The target is the carrier domain of nonribosomal peptide synthetase 13 from Aspergillus fumigatus.

Target sequence: PPSTPKEATIRSLYSNVLNLPIDLIGMDDTFLRLGGDSLQAIRLVAAARAAGLILQAKDILSSQSTLAEQSKRAGLIQ

Starting antibody Fv: VH: QVQLQQPGAELVKPGASVKLSCKASGYTSTPIFIHWVKQRPGRGLEWIGRILLEYGIIKYNEKFKSKATLTVDKPSSTAYMQLSSLTSEDSAVYYCARRLLGSPIILDYWGQGTTLTVSS VL: QAVVTQESALTTSPGETVTLTCRSSTGAITDSNDPNWVQEKPDHLFTGLIGGTSNRVPGVPARFSGSLIGDKAALTITGAQTEDEAIYFCALNYDNVWVFGGGTKLTVL

The predicted pose of the binder on its target:
Amino acid sequence: PPSTPKEATIRSLYSNVLNLPIDLIGMDDTFLRLGGDSLQAIRLVAAARAAGLILQAKDILSSQSTLAEQSKRAGLIQ
Amino acid sequence: QVQLQQPGAELVKPGASVKLSCKASGYTSTPIFIHWVKQRPGRGLEWIGRILLEYGIIKYNEKFKSKATLTVDKPSSTAYMQLSSLTSEDSAVYYCARRLLGSPIILDYWGQGTTLTVSS
Amino acid sequence: QAVVTQESALTTSPGETVTLTCRSSTGAITDSNDPNWVQEKPDHLFTGLIGGTSNRVPGVPARFSGSLIGDKAALTITGAQTEDEAIYFCALNYDNVWVFGGGTKLTVL
């Protein structure tokens, strides 16, 4: 379960991009372990920007970068 | 215990289509991907694609995108691979293998394989 | 199109330690490739051994271990047994597209 609004937002974006029910997406999951690929990572970055968040594709495609870690590194668009 | 059940053999004529099955048994609360792999003698193993059994989410090897169609029947926990426009190049053993969604990626359980013979 | 290369054959003896390797044509193998090791025994009996570089499938004997060594993925059998005679395939994940190596035939004499 998300502990911050950023985590909740990213979880929702994961759900939409990966076409997975949101309840299957945990804070300790990686984008890759959930079946994500590089094209979907690009879509996630674009969707995040539209929601006011700056995510880096490099972090999303890392096998070690969880949703929680990505949230901590996420920038805000003013 | 997790098992993937495949029929042992299929004999079909060139130009026809065939639908190979992979029935997953054994309880798991975590959704699973079913992967499909082709084995020909002297040609090693080729990955065809995978499907998330519970949700029907698919990824294909581009090489096989026009040959193979992956589907699922959720009530029976069965994944299917349809191979179209069969030629002798499609004669092979076809395996299904599984991995859990979200866990470390491990193709842990494999079916016994279906031997497909395409012959006049 | 990535190519995954393995030794075609290796011979060892019972009790010896043997290491099988897996190399990617695209460069160094990392955890992001989710190296998997699969054993094939006669009559098309395939068993997953290792995935995600080093994660052993429950029930697989502890003598099987996986690692990254230099640019390669490795399967090490510590104290090989005669029943370990088999063909071993590595598989690498390239952006959710999988490529298998040609397999290593391990003979235990």

The structures and binding effects described here are model predictions, and experiments might show something different.

The first design carries VL p.Pro35Thr, in CDR-L1 (numbering runs sequentially along each chain). The starting antibody has no well-defined placement on the target, so Pro35 has no assignable partner. The design is predicted to bind more weakly. Its placement is also unresolved, leaving no contacts to explain the loss.

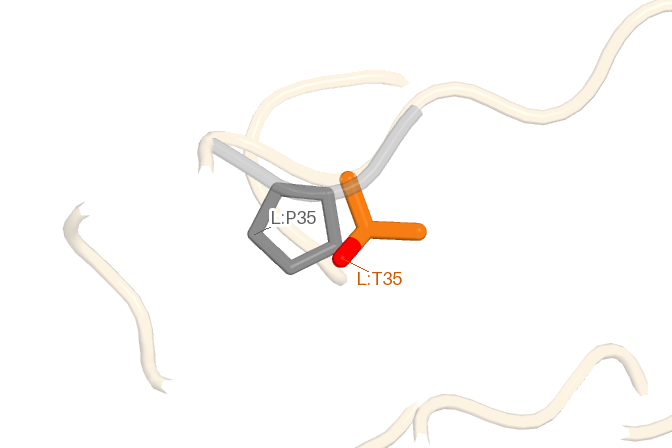
VL p.Pro35Thr, with the old side chain gray and the new one orange; target residues, blue in the close-ups, are too distant to appear here. In every panel, a dashed line is a polar contact in that particular model; the description keeps to bonds found in a majority of the models.

VH p.Leu101Val shortens a hydrophobic side chain in CDR-H3, again with no reliable contacts to start from. The prediction is weaker binding. The complex remains undefined, so a need for leucine's extra reach is only a guess.

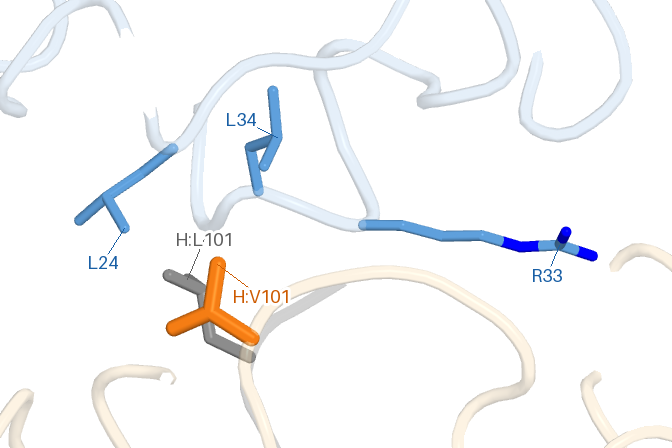
VH p.Leu101Val beside target Leu24, Arg33 and Leu34.

In CDR-L3, VL p.Asn93Leu replaces an amide of unknown contacts with a hydrocarbon of similar size. This design is predicted to bind more tightly and becomes the running best. The antibody now settles into a defined position, although Leu93 makes no consistent contact with the target. The benefit may be indirect, perhaps through packing among the loops.

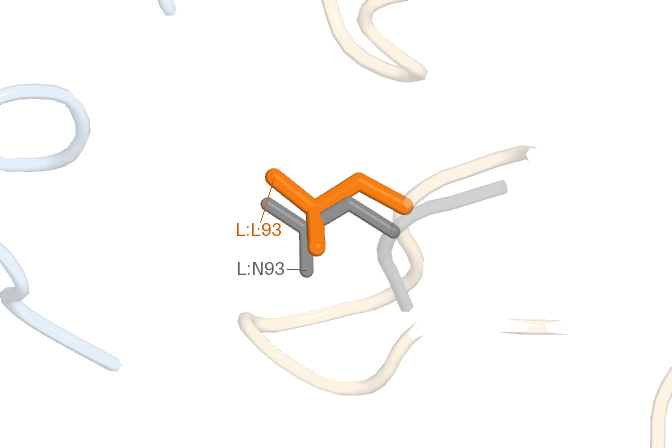
VL p.Asn93Leu, with no target residue near enough to be drawn.

The next design, built on VL Leu93, is VH p.Ile57Gly + VH p.Leu101Phe + VL p.Asp31Asn. VH Ile57, in CDR-H2, rests against target Asn19, and VH Leu101 against target Leu24 and Leu34. VL Asp31, in CDR-L1, lies against target Gln64 and hydrogen-bonds through its backbone to target Ser63. The combination is predicted to bind far more weakly, and the defined placement is lost. Removed packing, a bulky ring and a missing charge are all possible causes.

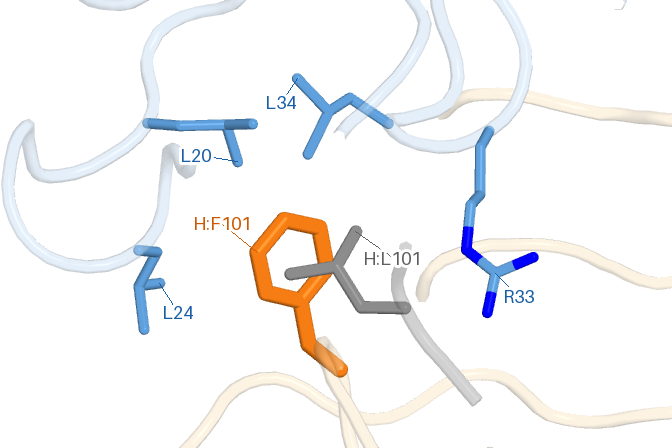
VH p.Leu101Phe with target Leu20, Leu24, Arg33 and Leu34.

VH p.Arg50Thr + VH p.Gly102Arg + VL p.Ser32Asn alters residues that hold the target's main chain. VH Arg50 hydrogen-bonds to the backbone of target Gly35, VH Gly102 pairs backbone to backbone with target Arg33, and VL Ser32 bonds to the backbone of target Ser63. Predicted binding is weaker, with no settled arrangement. Threonine probably lacks arginine's reach, and an arginine beside target Arg33 could be crowded and repelled, but the effects cannot be separated.

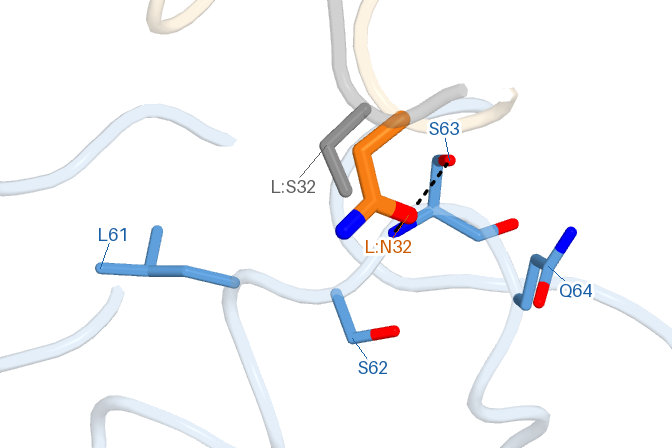
VL p.Ser32Asn alongside target Leu61, Ser62, Ser63 and Gln64.

VH p.Pro104Ile opens up a CDR-H3 position where the proline ring leans on target Arg33. The design is predicted to bind about as tightly as the running best, which stays in place. Ile104 only grazes Arg33, suggesting that neither proline's rigidity nor its packing is essential.

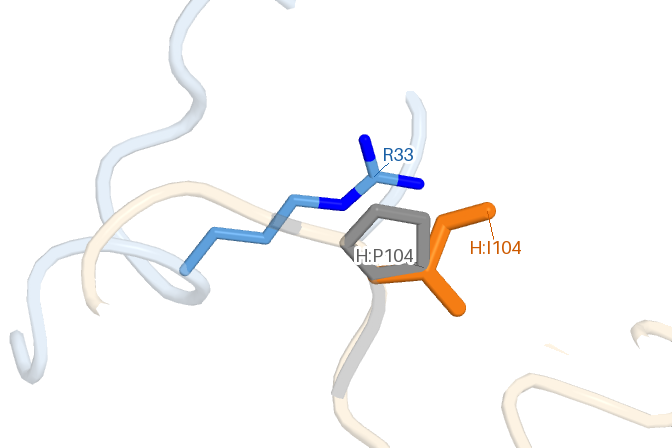
VH p.Pro104Ile next to target Arg33.

VH p.Phe33Tyr adds a hydroxyl to a CDR-H1 ring that just brushes target Arg33, Leu34 and Gly35. Binding is predicted to be much weaker, and the antibody no longer docks in a definite way. The hydroxyl may have no room or no partner here; a lightly contacting residue can still occupy a confined space.

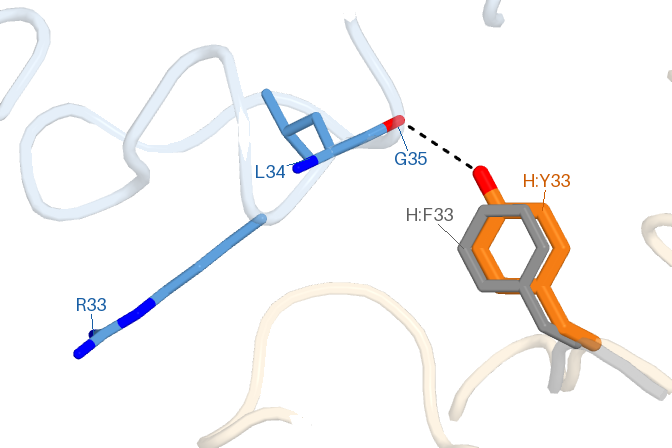
VH p.Phe33Tyr facing target Arg33, Leu34 and Gly35.

VL Asn96, in CDR-L3, hydrogen-bonds to the backbone of target Gly36. With VL p.Asn96Leu, the antibody is predicted to bind far more weakly, and its position becomes uncertain. Leucine's side chain cannot make that bond and would probably leave a polar backbone group covered but unsatisfied.

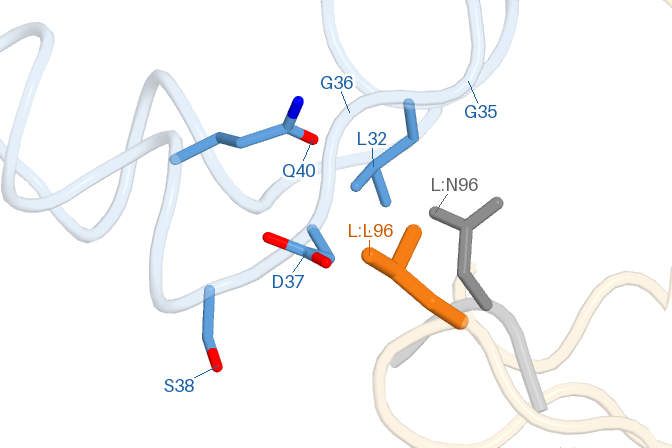
VL p.Asn96Leu laid onto the earlier design's pose, near target Leu32, Gly35, Gly36, Asp37, Ser38 and Gln40.

VH p.Arg50Lys keeps the positive charge of the CDR-H2 residue that bonds to the backbone of target Gly35. The result is a large predicted weakening, with no dependable placement. Charge alone is apparently insufficient. The bond may need arginine's length and flat guanidinium group, which the earlier threonine also lacks.

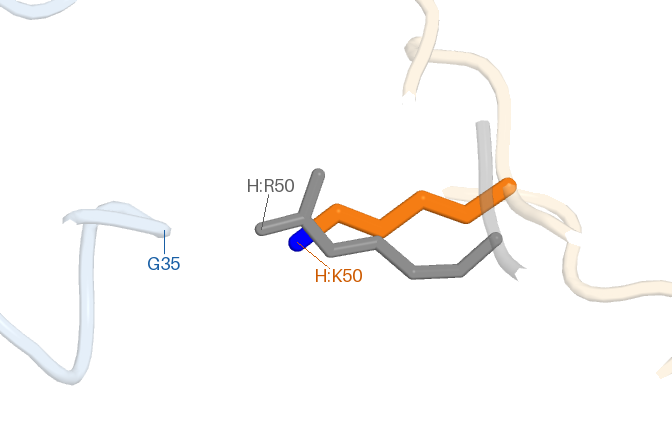
VH p.Arg50Lys near target Gly35.

VL p.Asp31Glu lengthens the acid that lies against target Gln64 and bonds through its backbone to target Ser63. Predicted binding is essentially unchanged, and the change is not kept. Glu31 preserves both interactions, as one might expect when the hydrogen bond comes from the main chain.

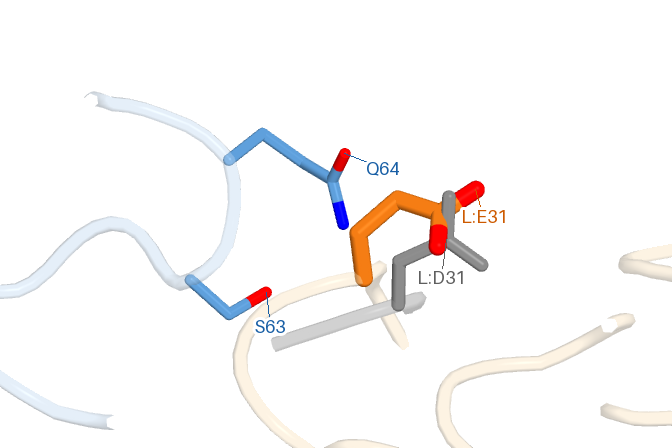
VL p.Asp31Glu with target Ser63 and Gln64.

VL p.Asp95Glu makes the same extension in CDR-L3. Asp95 sits against target Asp37 and Ser38, and hydrogen-bonds to both the backbone and the side chain of Ser38. This antibody is predicted to bind much more weakly and has no clear docking position. An extra methylene probably pushes the carboxylate past the spot where it can engage both parts of the serine.

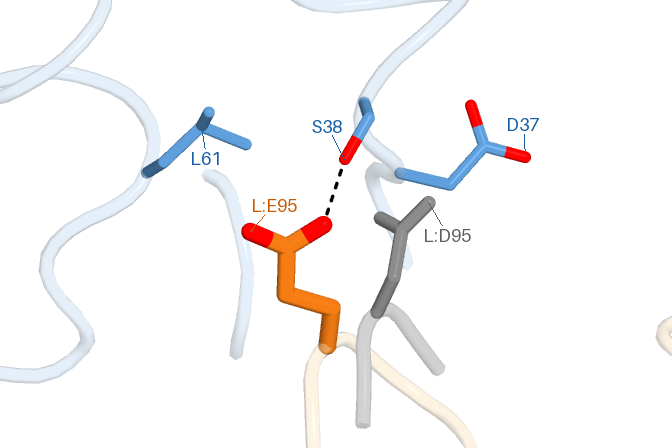
VL p.Asp95Glu near target Asp37, Ser38 and Leu61.

VL p.Asp34Asn neutralizes a CDR-L1 residue at the edge of contact with target Ser63. The design is predicted to bind about as well as the running best and does not replace it. Asn34 has no persistent partner on the target, so the charge seems to contribute little in this setting.

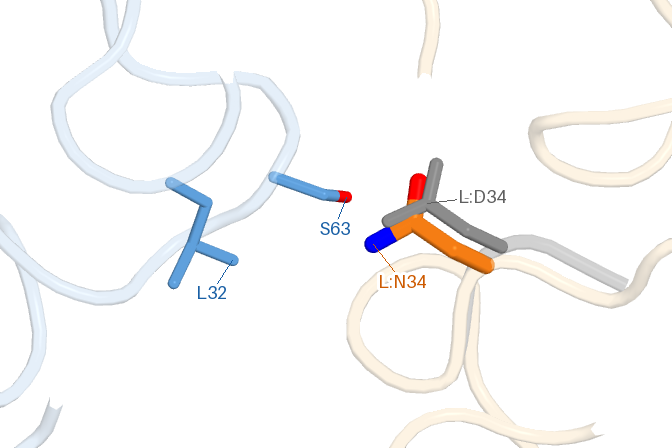
VL p.Asp34Asn with target Leu32 and Ser63.

VH p.Ile57Val + VL p.Asp31Glu + VL p.Asp34Trp trims the residue resting on target Asn19, extends the one beside target Ser63 and Gln64, and puts an indole where aspartate skims Ser63. Together they are predicted to bind far more weakly, without a resolved complex. Since Glu31 is tolerated alone, suspicion falls on reduced packing at VH 57 or excess bulk at VL 34, though neither is isolated.

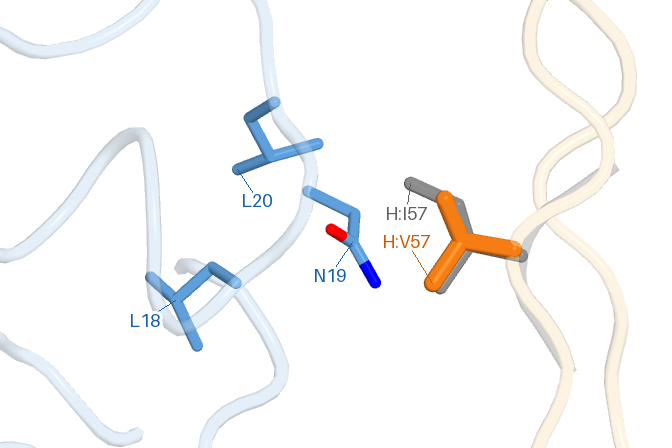
VH p.Ile57Val beside target Leu18, Asn19 and Leu20.

VL p.Asp31Ser puts a small, neutral hydroxyl in place of the acid contacting target Ser63 and Gln64. The prediction shows no real difference in binding, so Asp31 stays. Ser31 hydrogen-bonds to Ser63 but gives up the packing on Gln64. Negative charge appears dispensable here.

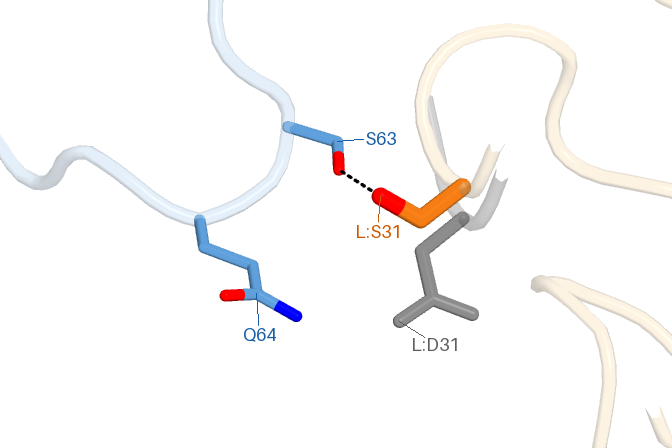
VL p.Asp31Ser next to target Ser63 and Gln64.

VL p.Asp95Gln offers a longer, neutral amide in place of the carboxylate that lies by target Asp37 and grips target Ser38. It is predicted to bind much more weakly, and no stable arrangement emerges. Glutamate fares similarly with the charge intact, so the added length they share is the simplest explanation.

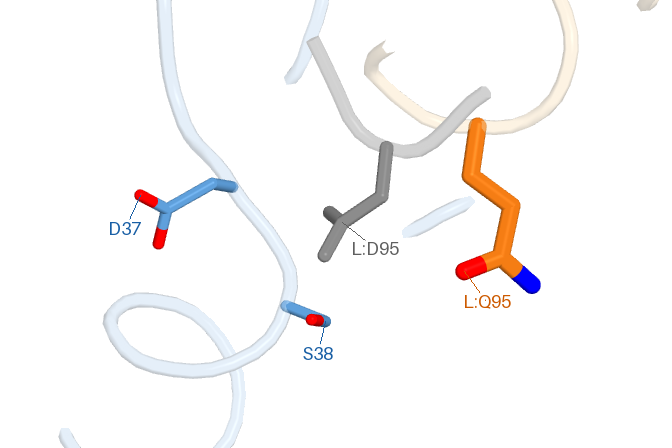
VL p.Asp95Gln by target Asp37 and Ser38.

The design VH p.Ser103Thr + VH p.Ile105Ser + VL p.Asp31Gly alters CDR-H3 and CDR-L1. VH Ser103 grazes target Arg33, VH Ile105 presses against it, and VL Asp31 contacts target Ser63 and Gln64. Predicted binding is far weaker, and the placement is again unresolved. Losing isoleucine's cover over the aliphatic part of Arg33 is a plausible cause, but so are added branching at VH 103 and a looser CDR-L1.

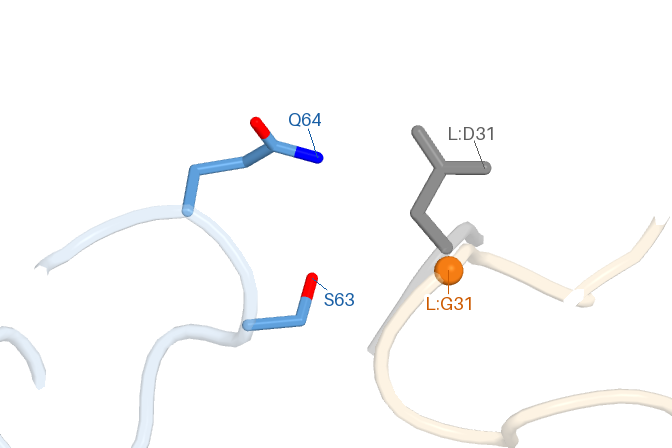
VL p.Asp31Gly near target Ser63 and Gln64.

VL p.Ser32Asp introduces a carboxylate where a CDR-L1 hydroxyl bonds to the backbone of target Ser63. The design is predicted to bind more tightly and takes over as the running best. Asp32 keeps that bond, and also hydrogen-bonds to and packs against target Ser62. Nearby, VL Asp34 gains a hydrogen bond to Ser63, while VL Asp31 loses its backbone bond to it. A carboxylate likely suits this loop because hydroxyls and backbone amides can both donate to it.

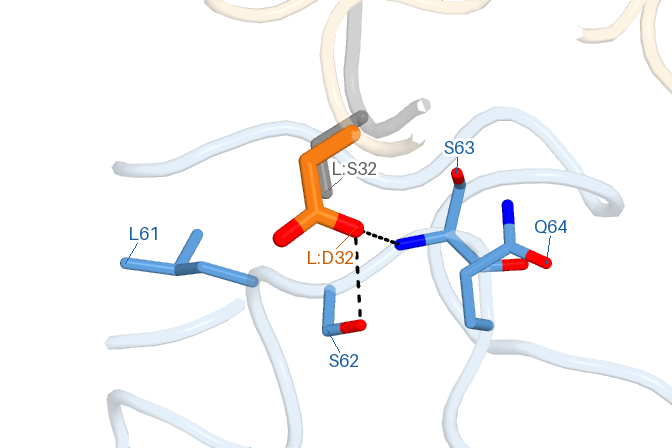
VL p.Ser32Asp among target Leu61, Ser62, Ser63 and Gln64.

With VL Leu93 and Asp32 in place comes VH p.Ser103Gly + VH p.Pro104Ile + VL p.Asp34Gln. VH Ser103 brushes target Arg33, VH Pro104 leans on it, and VL Asp34 now bonds to target Ser63. This design is predicted to bind far more tightly, and all three changes are kept. Gly103 and Ile104 only skim Arg33, while Gln34 turns to pack against target Leu32. VH Ile105 also reaches Leu32, and VH Leu101 gains target Leu20. VL Asp32 trades its Ser62 contacts for a further bond to Ser63, and VL Asp31 stops packing on target Gln64. A more pliable CDR-H3 and a longer, neutral residue at VL 34 may let the antibody close over the target's leucines. No single change can be credited, and Ile104 alone made little difference earlier.

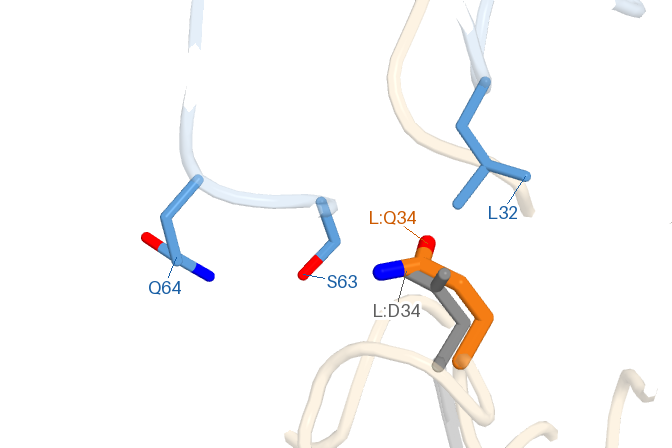
VL p.Asp34Gln with target Leu32, Ser63 and Gln64.

That design is the best overall, with a confidently modelled interface and much tighter predicted binding than the start. It carries VH p.Ser103Gly + VH p.Pro104Ile + VL p.Ser32Asp + VL p.Asp34Gln + VL p.Asn93Leu.

Its sequence: VH: QVQLQQPGAELVKPGASVKLSCKASGYTSTPIFIHWVKQRPGRGLEWIGRILLEYGIIKYNEKFKSKATLTVDKPSSTAYMQLSSLTSEDSAVYYCARRLLGGIIILDYWGQGTTLTVSS VL: QAVVTQESALTTSPGETVTLTCRSSTGAITDDNQPNWVQEKPDHLFTGLIGGTSNRVPGVPARFSGSLIGDKAALTITGAQTEDEAIYFCALLYDNVWVFGGGTKLTVL

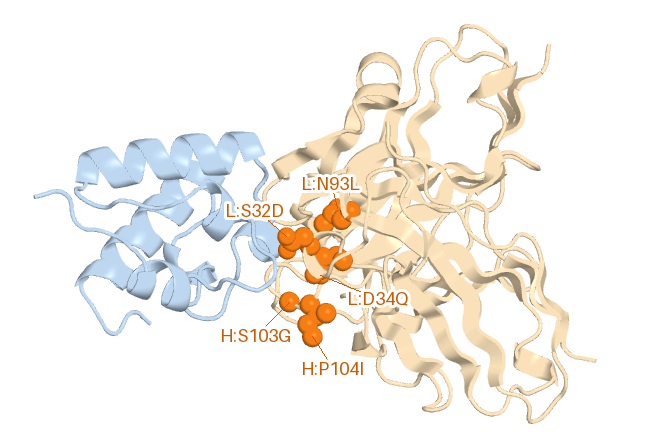
The whole final complex, with the target pale blue, the antibody pale orange and side chains that differ from the start as orange spheres.

The predictions favor a binder that meets the target's stretch from Arg33 to Ser38 with precisely sized polar groups. That means arginine at VH 50 for the Gly35 backbone, asparagine at VL 96 for the Gly36 backbone, and aspartate at VL 95 for Ser38. In the final model, VH Arg99 and Gly102 also hold the Arg33 backbone, and VH Lys59 forms a salt bridge with target Asp37, though none of these is tested alone.

Around this core, the modelled interface favors nonpolar packing. VH Leu101 covers target Leu20, Leu24 and Leu34, with VH Pro31 and Tyr55 joining it on Leu24 and VH Ile57 resting on target Asn19. VH Ile105, VL Gln34 and VL Leu93, now in contact, gather around target Leu32, with Gly103 and Ile104 as the preferred neighbors in CDR-H3. At target Ser63, aspartate is favored at VL 32, while VL 31, which now bonds to target Gln64, earlier accepts aspartate, glutamate or serine.

The predictions argue against lengthening VL 95, making VL 96 hydrophobic, adding a hydroxyl to VH Phe33, or substituting lysine for VH Arg50. Near the center of this site, even conservative changes carry a large predicted cost.